Sequence edits in a minibinder against a clostridial PTS IIA component

The target was the IIA component of a glucose-subfamily PTS system from Clostridium.

Target sequence: MSIYSPTKGNLVRLELVPDDTFAKKMLGDGAALEIEEDIICAPQDGTIKVLFPSKHAFVVETKEGIEILVHIGLDTVNLQGEGFEAIAKVEDKVKVGDPIIKVNRDLIKSKGFNLITMVIVANIENIKDIIMLEEGNVNKMTEIVKCKL

Starting binder sequence: MLSFTELAKEVLEVIEEIAKERGLDPDEAEIYAFDIMRVLRYLFDPNFPGAGIDEEDEDYYYVKVMTKDGKEERRKMKKTTDIRELVKLFLSQ

Predicted structure:
């Protein structure tokens, strides 16, 4: 099963995220992305099962039952929704590339927040193996992570 | 064990309930959601990779959290898998 980049950006290893919760894989394993677009899209086909109240994170559940967390930025829950707008709703059926969250990157950066975005399998116990593909520049809908089920 | 989705939904619901009971802003209380979720996953399954417990003994553990003021706190927590009790411990400032 493939996981696709939710935006154009710079793909980096999850272990390099300057936040131990993500870098030490406390919420799961996957990849990080220095985002270059304001629209954050679905990383795989599935259903939106969680949309956090601050709209800084969401979960897509695939047909295989894999739960993909997209967490936009570090400590961005503290913005309490400022700079985030939900495009999708809980229980929406989505396809790779469908818009989910609009992020005002300029506003959020002006407030001193890091917008590095994590794309991780949260239920890692349900997969046999996971690898991040080659670091560097990627476009929206480029494969960034491969999972063996 | 509950899936990540099931944990997230219940944690967020309990945060809202407890915040309301205590006259706290649920949006401010949301800051602890991911800390609560990672702690619960560890307490349910200590073999889960990267659960993030700083230090622990037989009855307690220590976890680092970021407060709304941007300060890092090291909190001593009683070991419990009761979501309501755990949320109450995190919301005690």
């Amino acid at each position: 099963m493939s996981i696709y980049s939710p935006t154009k950006g710079n793909l980096v290893r999850l272990e390099l995220v300057p936040d131990d919760t993500f870098a030490k894989k406390m919420l799961g394993d996957g990849a990080a992305l220095e985002i270059e677009e304001d629209i954050i899209c679905a990383p795989q086909d599935g259903t939106i099962k969680v949309l956090f109240p601050s709209k800084h994170a969401f979960v897509v559940e695939t047909k295989e039952g894999i739960e993909i967390l997209v967490h936009i930025g570090l400590d961005t829950v503290n913005l309490q929704g400022e700079g985030f707008e939900a495009i999708a709703k809980v229980e929406d059926k989505v396809k790779v590339g469908d818009p989910i969250i609009k992020v005002n990157r300029d506003l959020i950066k002006s407030k001193g927040f890091n917008l590095i975005t994590m794309v991780i399998v949260a239920n890692i116990e349900n997969i046999k193996d996971i690898i991040m593909l080659e670091e560097g520049n990627v476009n929206k809908m480029t494969e960034i992570v491969k999972c063996k089920l | 064990m509950l899936s990540f989705t099931e944990l997230a939904k219940e944690v967020l619901e309990v945060i809202e309930e407890i915040a309301k009971e205590r006259g706290l802003d649920p949006d401010e209380a949301e800051i602890y959601a991911f800390d609560i979720m990672r702690v619960l996953r560890y307490l349910f399954d200590p073999n889960f990779p990267g659960a993030g417990i700083d230090e622990e003994d037989e009855d307690y553990y220590y976890v680092k959290v970021m407060t709304k003021d941007g300060k890092e706190e090291r909190r001593k927590m009683k070991k419990t898998t009761d979501i309501r009790e755990l949320v109450k411990l995190f919301l005690s400032q």

All structures and effects on binding described here were computed, and none was measured.

Round 1. The starting design, as the first template, received D to S at position 27, E to W at 30 and P to I at 49. D27 had touched target Q80, E30 had contacted P53 and V77 and hydrogen-bonded to S54, and P49 had grazed K25 and M26. The edits were expected to weaken binding greatly. S27 hydrogen-bonded to Q80, but I49 made no steady contact, and W30 lost V77 and the S54 bonds, a plausible cause.

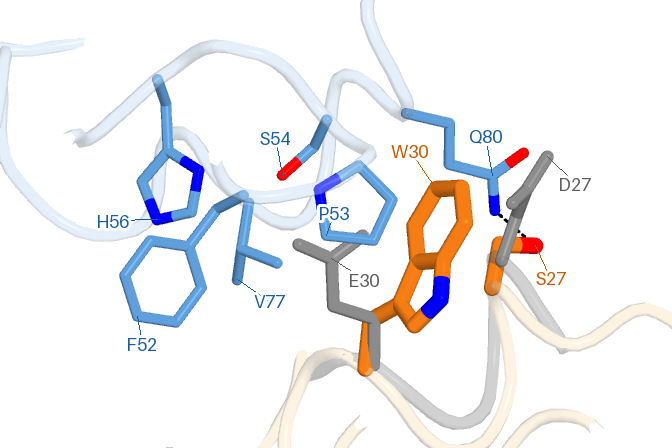
E to W at 30 and D to S at 27 near target P53, S54, V77 and Q80, with old side chains gray, new ones orange and target residues blue. Only one of the repeated predictions is pictured each time, with dashes for its possible hydrogen bonds; the text counts only contacts that most of the models share.

Round 2. I to K at position 31 replaced a second-helix residue resting on target V77. Predicted binding suffered. K31 still reached V77 and binder E28 gained a hydrogen bond to Q80, but a charged side chain probably suited the valine less well.

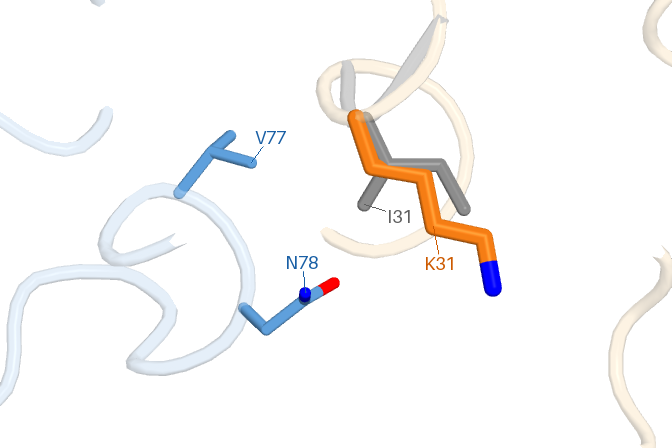
I to K at 31, with target V77 and N78.

Round 3. R to F at position 41 replaced an arginine that hydrogen-bonded to the backbone of target L27 and A122 and paired with E125. In this variant, modelled recognition of the target was much poorer. F41 merely lay against L27. A phenyl ring offers neither hydrogen-bond donors nor charge, which likely explained the loss.

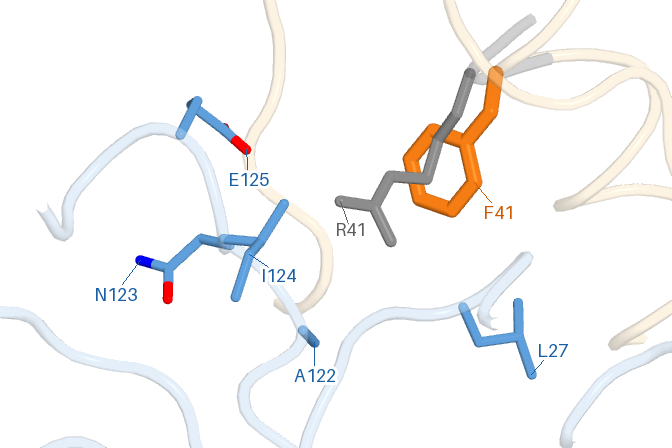
R to F at 41, with target L27, A122 and E125.

Round 4. The edits were F to A at position 4, E to Q at 30 and F to I at 48. F4 had nestled against target V59, L69 and A122, E30 had bonded to S54, and F48 had touched I124. Binding was expected to weaken sharply. The binder could not be placed reliably, leaving new contacts unknown and the three edits inseparable.

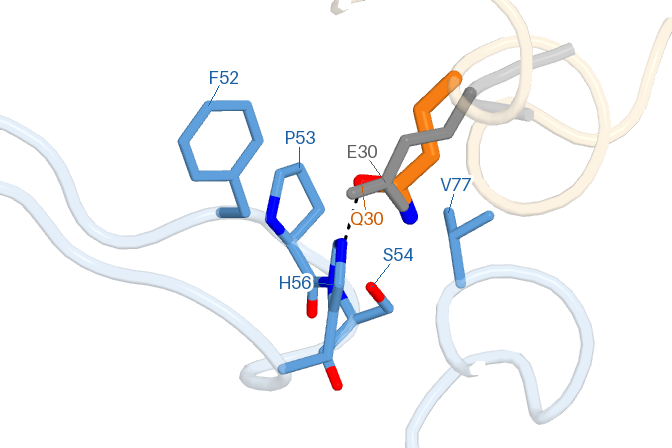
E to Q at 30, with target P53, S54 and V77.

Round 5. D to Q at position 27, I to F at 31 and G to M at 52 altered residues beside target Q80, V77 and, marginally, M26, respectively. Computed binding declined. Q27 kept Q80, F31 added N78 and M52 settled against M26, so the contacts did not explain the decline.

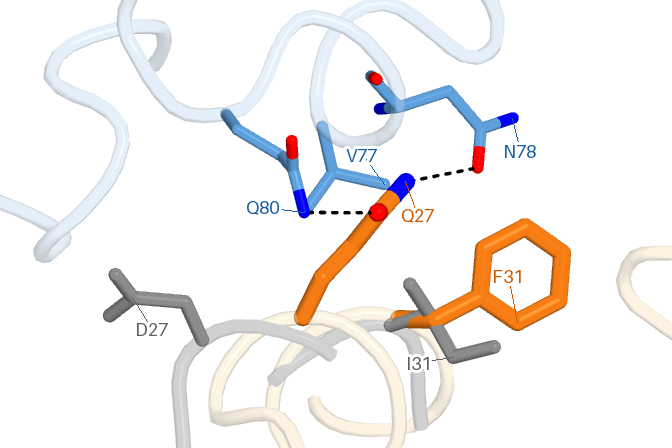
I to F at 31 and D to Q at 27, with target V77, N78 and Q80.

Round 6. D to L at position 27 came with F to H at 34 and R to K at 38. D27 had touched target Q80 and R38 had touched M26, while F34 had lain among L27, F52, A57, L69 and H71. Predicted recognition was poorer. Binder L27 added contacts with P53 and S54, and K38 bonded to T21. H34 hydrogen-bonded to H56 and H71 but lost the three aliphatic neighbors, perhaps a poor exchange.

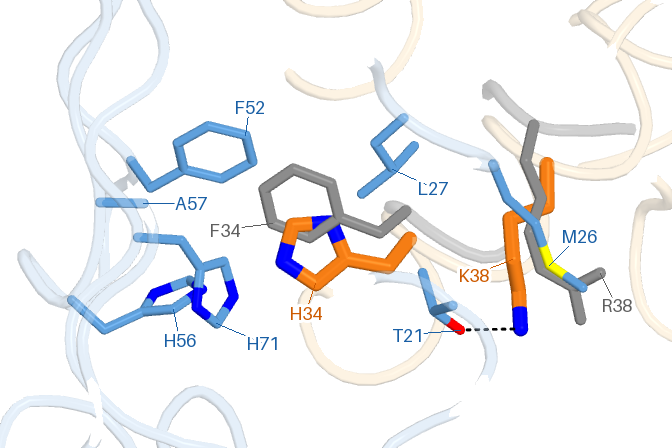
F to H at 34 and R to K at 38, with target T21, M26, F52, H56 and H71.

Round 7. E to K at position 13 reversed a first-helix charge that had no steady target contact. The edit was expected to improve binding, and the variant became the template. K13 made no steady contact either, and binder T5 lost its backbone bond to target E67, leaving the gain unexplained by contacts.

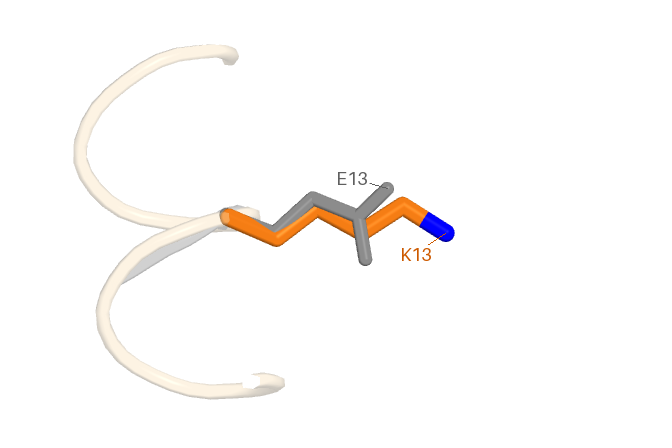
E to K at 13, with no target residue close enough to be drawn.

Round 8. F to E at position 34 replaced the ring lying among target L27, F52, A57, L69 and H71. Modelled binding suffered. E34 hydrogen-bonded to H56 and H71 but kept none of the packing, and binder M37 lost F52. Polar bonds apparently could not replace hydrophobic burial here.

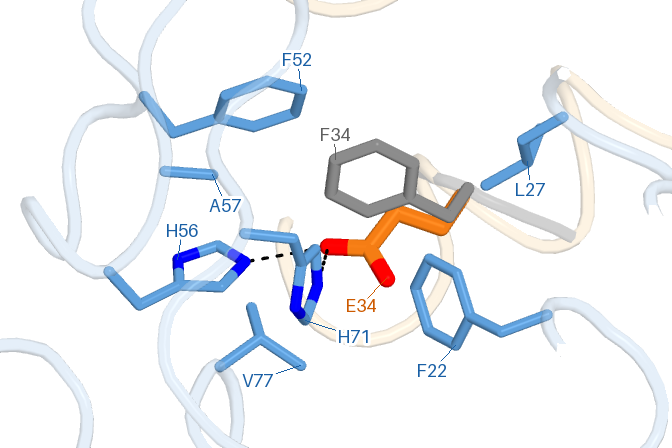
F to E at 34, with target L27, F52, H56 and H71.

Round 9. The edits were T to I at position 5, E to K at 28 and D to L at 54. T5 had touched target K49 and V50 and hydrogen-bonded to E67, E28 had brushed Q80, and D54 had lacked steady contact. Predicted recognition was poorer. I5 spread onto V59 and E61, while contacts at 28 and 54 were unchanged. Binder P49 lost I124 and M66 lost D75, but no clear cause emerged.

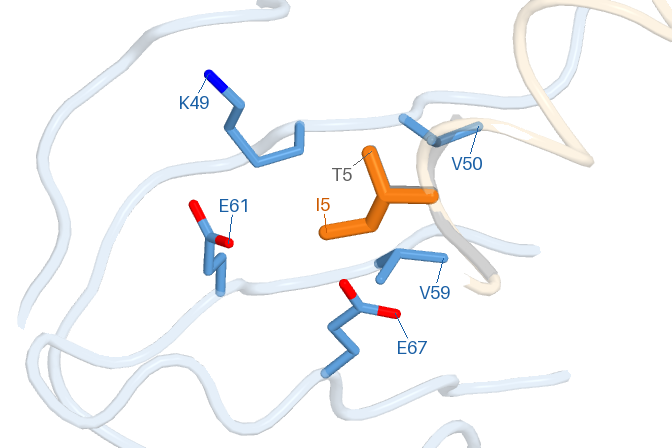
T to I at 5, with target K49, V50, V59, E61 and E67.

Round 10. T to W at position 5, F to Y at 34 and M to W at 37 enlarged three residues. T5 had adjoined target K49, V50 and E67, F34 had occupied the hollow around F52, and M37 had touched F52. Binding was expected to weaken greatly. W5 moved toward A122, Y34 bonded to H56 and H71 but left F52, and W37 added M26 and L27. Binder F4 lost V59, L69 and E67, suggesting that the combined bulk unseated the first helix.

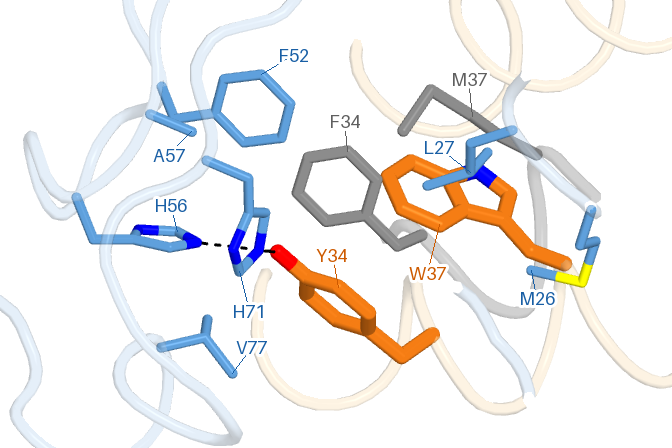
F to Y at 34 and M to W at 37, with target M26, L27, F52, H56 and H71.

Round 11. I to K at position 31 was repeated on the current template, where I31 touched target V77 and N78. Predicted binding again suffered. K31 retained only V77, and several contacts elsewhere lapsed, consistent with a preference for isoleucine's branched, nonpolar shape.

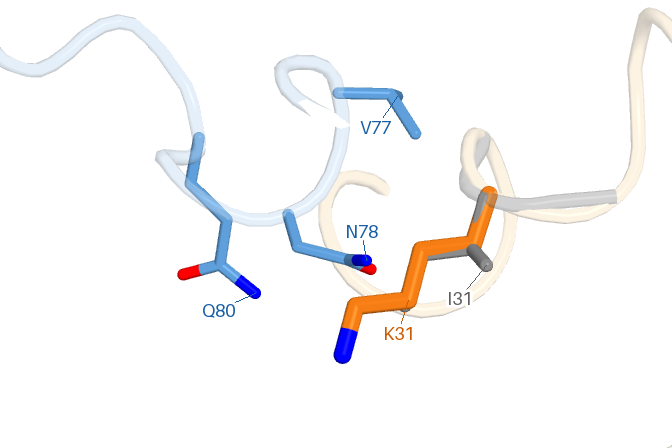
I to K at 31, with target V77, N78 and Q80.

Round 12. T to I at position 5 accompanied A to G at 51 and Y to I at 61. Only T5 had made steady contacts, with target K49, V50 and E67. Computed recognition was better, and all three edits entered the template. I5 packed against those residues plus V59 and E61, and its backbone bonded to E67; G51 grazed M26, and I61 stayed clear. The broader packing may have helped, but it also appeared in round 9, so I5 alone could not be credited.

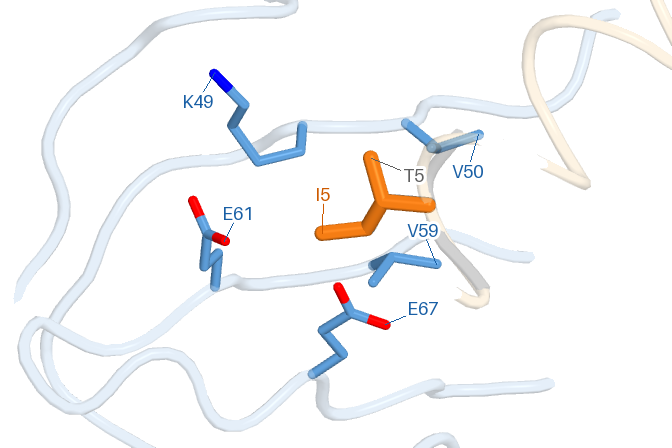
T to I at 5, with target K49, V50, V59, E61 and E67.

Round 13. K to W at position 68 changed a loop residue that only skimmed target N78 and Q80. The edit was expected to leave binding about as it was, and it was not retained. W68 just brushed N78, suggesting a peripheral position.

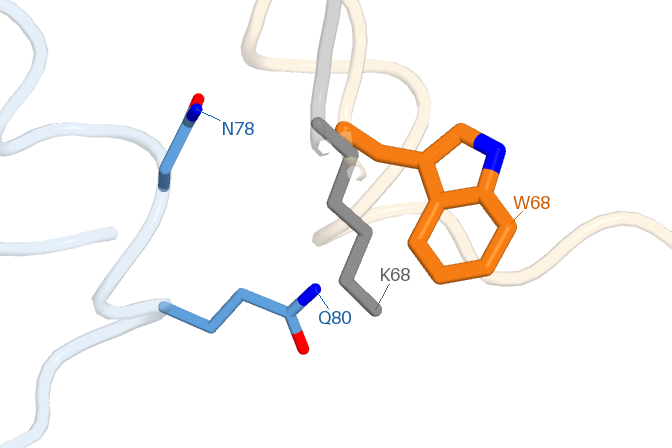
K to W at 68, with target N78 and Q80.

Round 14. The edits were A to V at position 8, E to K at 30 and M to F at 37. A8 had touched target V50, E30 had bonded to S54, and M37 had touched F52. Modelled binding suffered badly. V8 scarcely reached V50, K30 kept only P53, and F37 traded F52 for L27. Losing the S54 bonds may again have contributed.

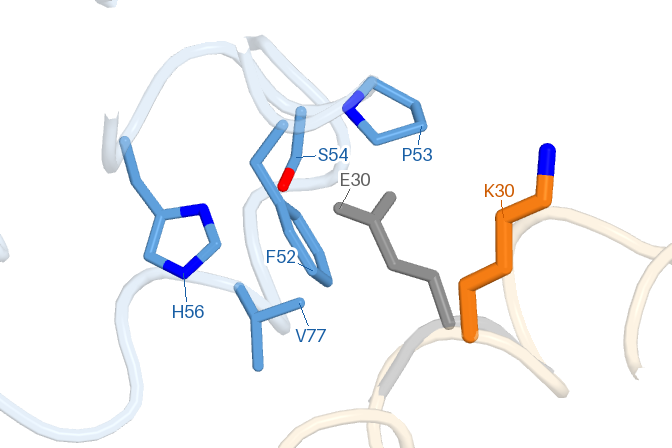
E to K at 30, with target P53, S54 and V77.

Round 15. I to L at position 5 was combined with K to I at 9 and K to E at 68. I5 had covered the patch around target V50 and V59, K9 had touched V50 near the like-charged K49, and K68 had skimmed N78 and Q80. Predicted recognition was poorer. I9 kept V50 and E68 stayed marginal, but L5 lost both valines, binder F4 lost V59 and A8 lost V50. The first helix probably fitted less closely.

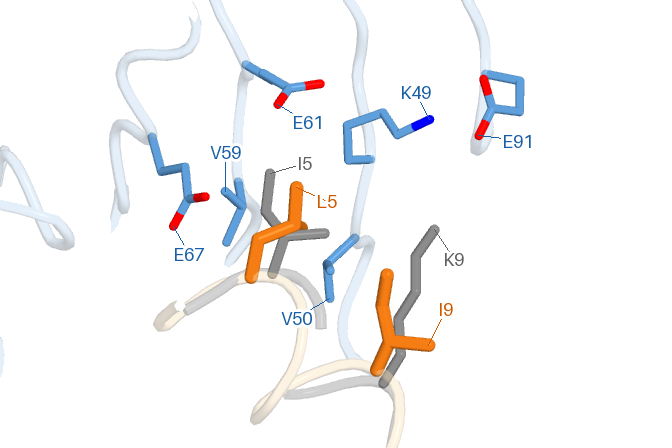
I to L at 5 and K to I at 9, with target K49, V50 and V59.

Round 16. The edits were E to P at position 30, D to E at 35 and R to N at 41. E30 had bonded to target S54, D35 had grazed T21, and R41 had bonded to the L27 and A122 backbone. Binding was expected to weaken greatly. P30 kept only P53, E35 lacked steady contact, and N41 bonded to the M26 backbone instead. Two polar anchors were thus lost, and proline may also have distorted the helix.

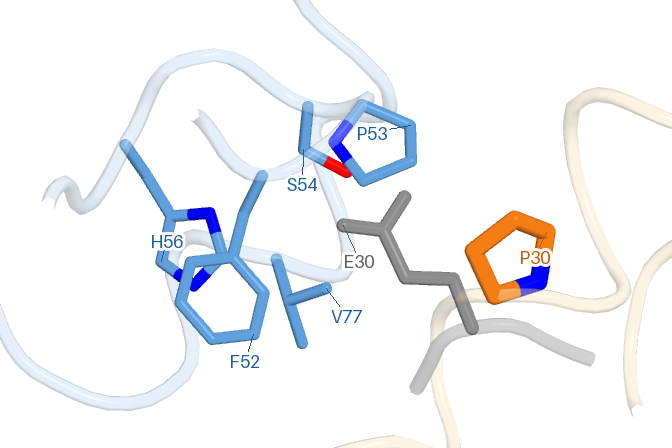
E to P at 30, with target P53, S54 and V77.

Round 17. K to L at position 9 removed a positive charge lying beside target V50 and near K49. Predicted binding was essentially unaffected, and the template stood. L9 still touched V50, so any repulsion from K49 had presumably cost little.

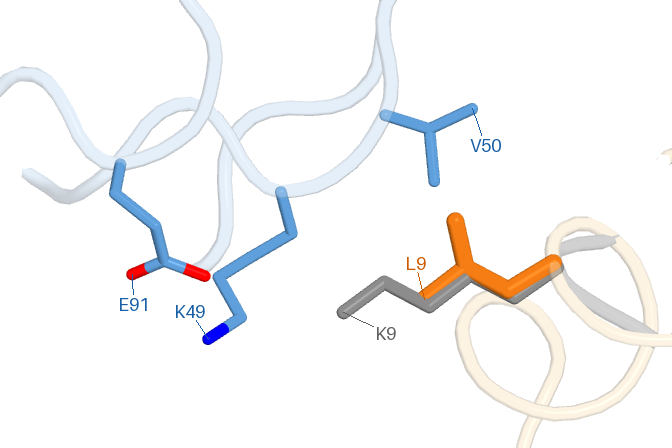
K to L at 9, with target K49, V50 and E91.

Round 18. I to R at position 5, I to V at 31 and F to L at 48 changed residues that had touched target V50 and V59, V77 and N78, and I124, respectively. Computed recognition was poorer. R5 formed salt bridges with E61 and E67 but lost both valines and lay near the positive K49. V31 lost N78, and L48 shifted to E125. The new ion pairs seemingly did not offset the lost packing.

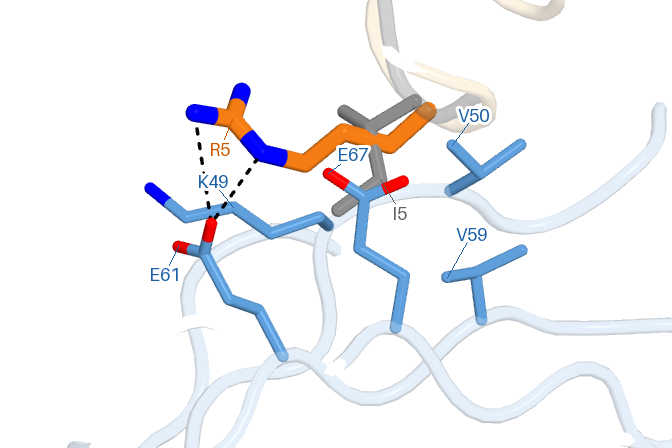
I to R at 5, with target K49, V50, V59, E61 and E67.

The best design was the template from round 12, which carried T to I at 5, E to K at 13, A to G at 51 and Y to I at 61. It was predicted to bind far better than the start, with a confidently modelled interface.

Final binder sequence: MLSFIELAKEVLKVIEEIAKERGLDPDEAEIYAFDIMRVLRYLFDPNFPGGGIDEEDEDYIYVKVMTKDGKEERRKMKKTTDIRELVKLFLSQ

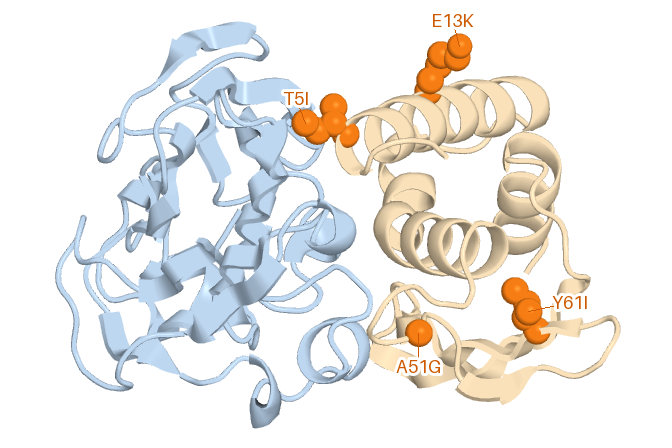
The final complex, with the target pale blue, the binder pale orange and side chains differing from the start as orange spheres.

The predictions favored hydrophobic packing from two helices, supported by specific hydrogen bonds. Single edits gave the clearest evidence, favoring phenylalanine at binder position 34 for the hollow around target F52, isoleucine at 31 against V77, and arginine at 41 for the L27 and A122 backbone. Lysine was preferred to glutamate at 13, for reasons the contacts did not reveal.

Combined edits pointed less firmly to glutamate at 30, bonding to target S54, and to F4 and I5 covering target V50, V59 and L69. Every variant altering position 30 fared far worse, though none altered it alone. Positions 9 and 68 tolerated leucine and tryptophan, respectively. The predictions argued against placing charge at 31 or 34, replacing R41 with an aromatic ring, enlarging several interface residues at once, and trading nonpolar packing for new polar bonds.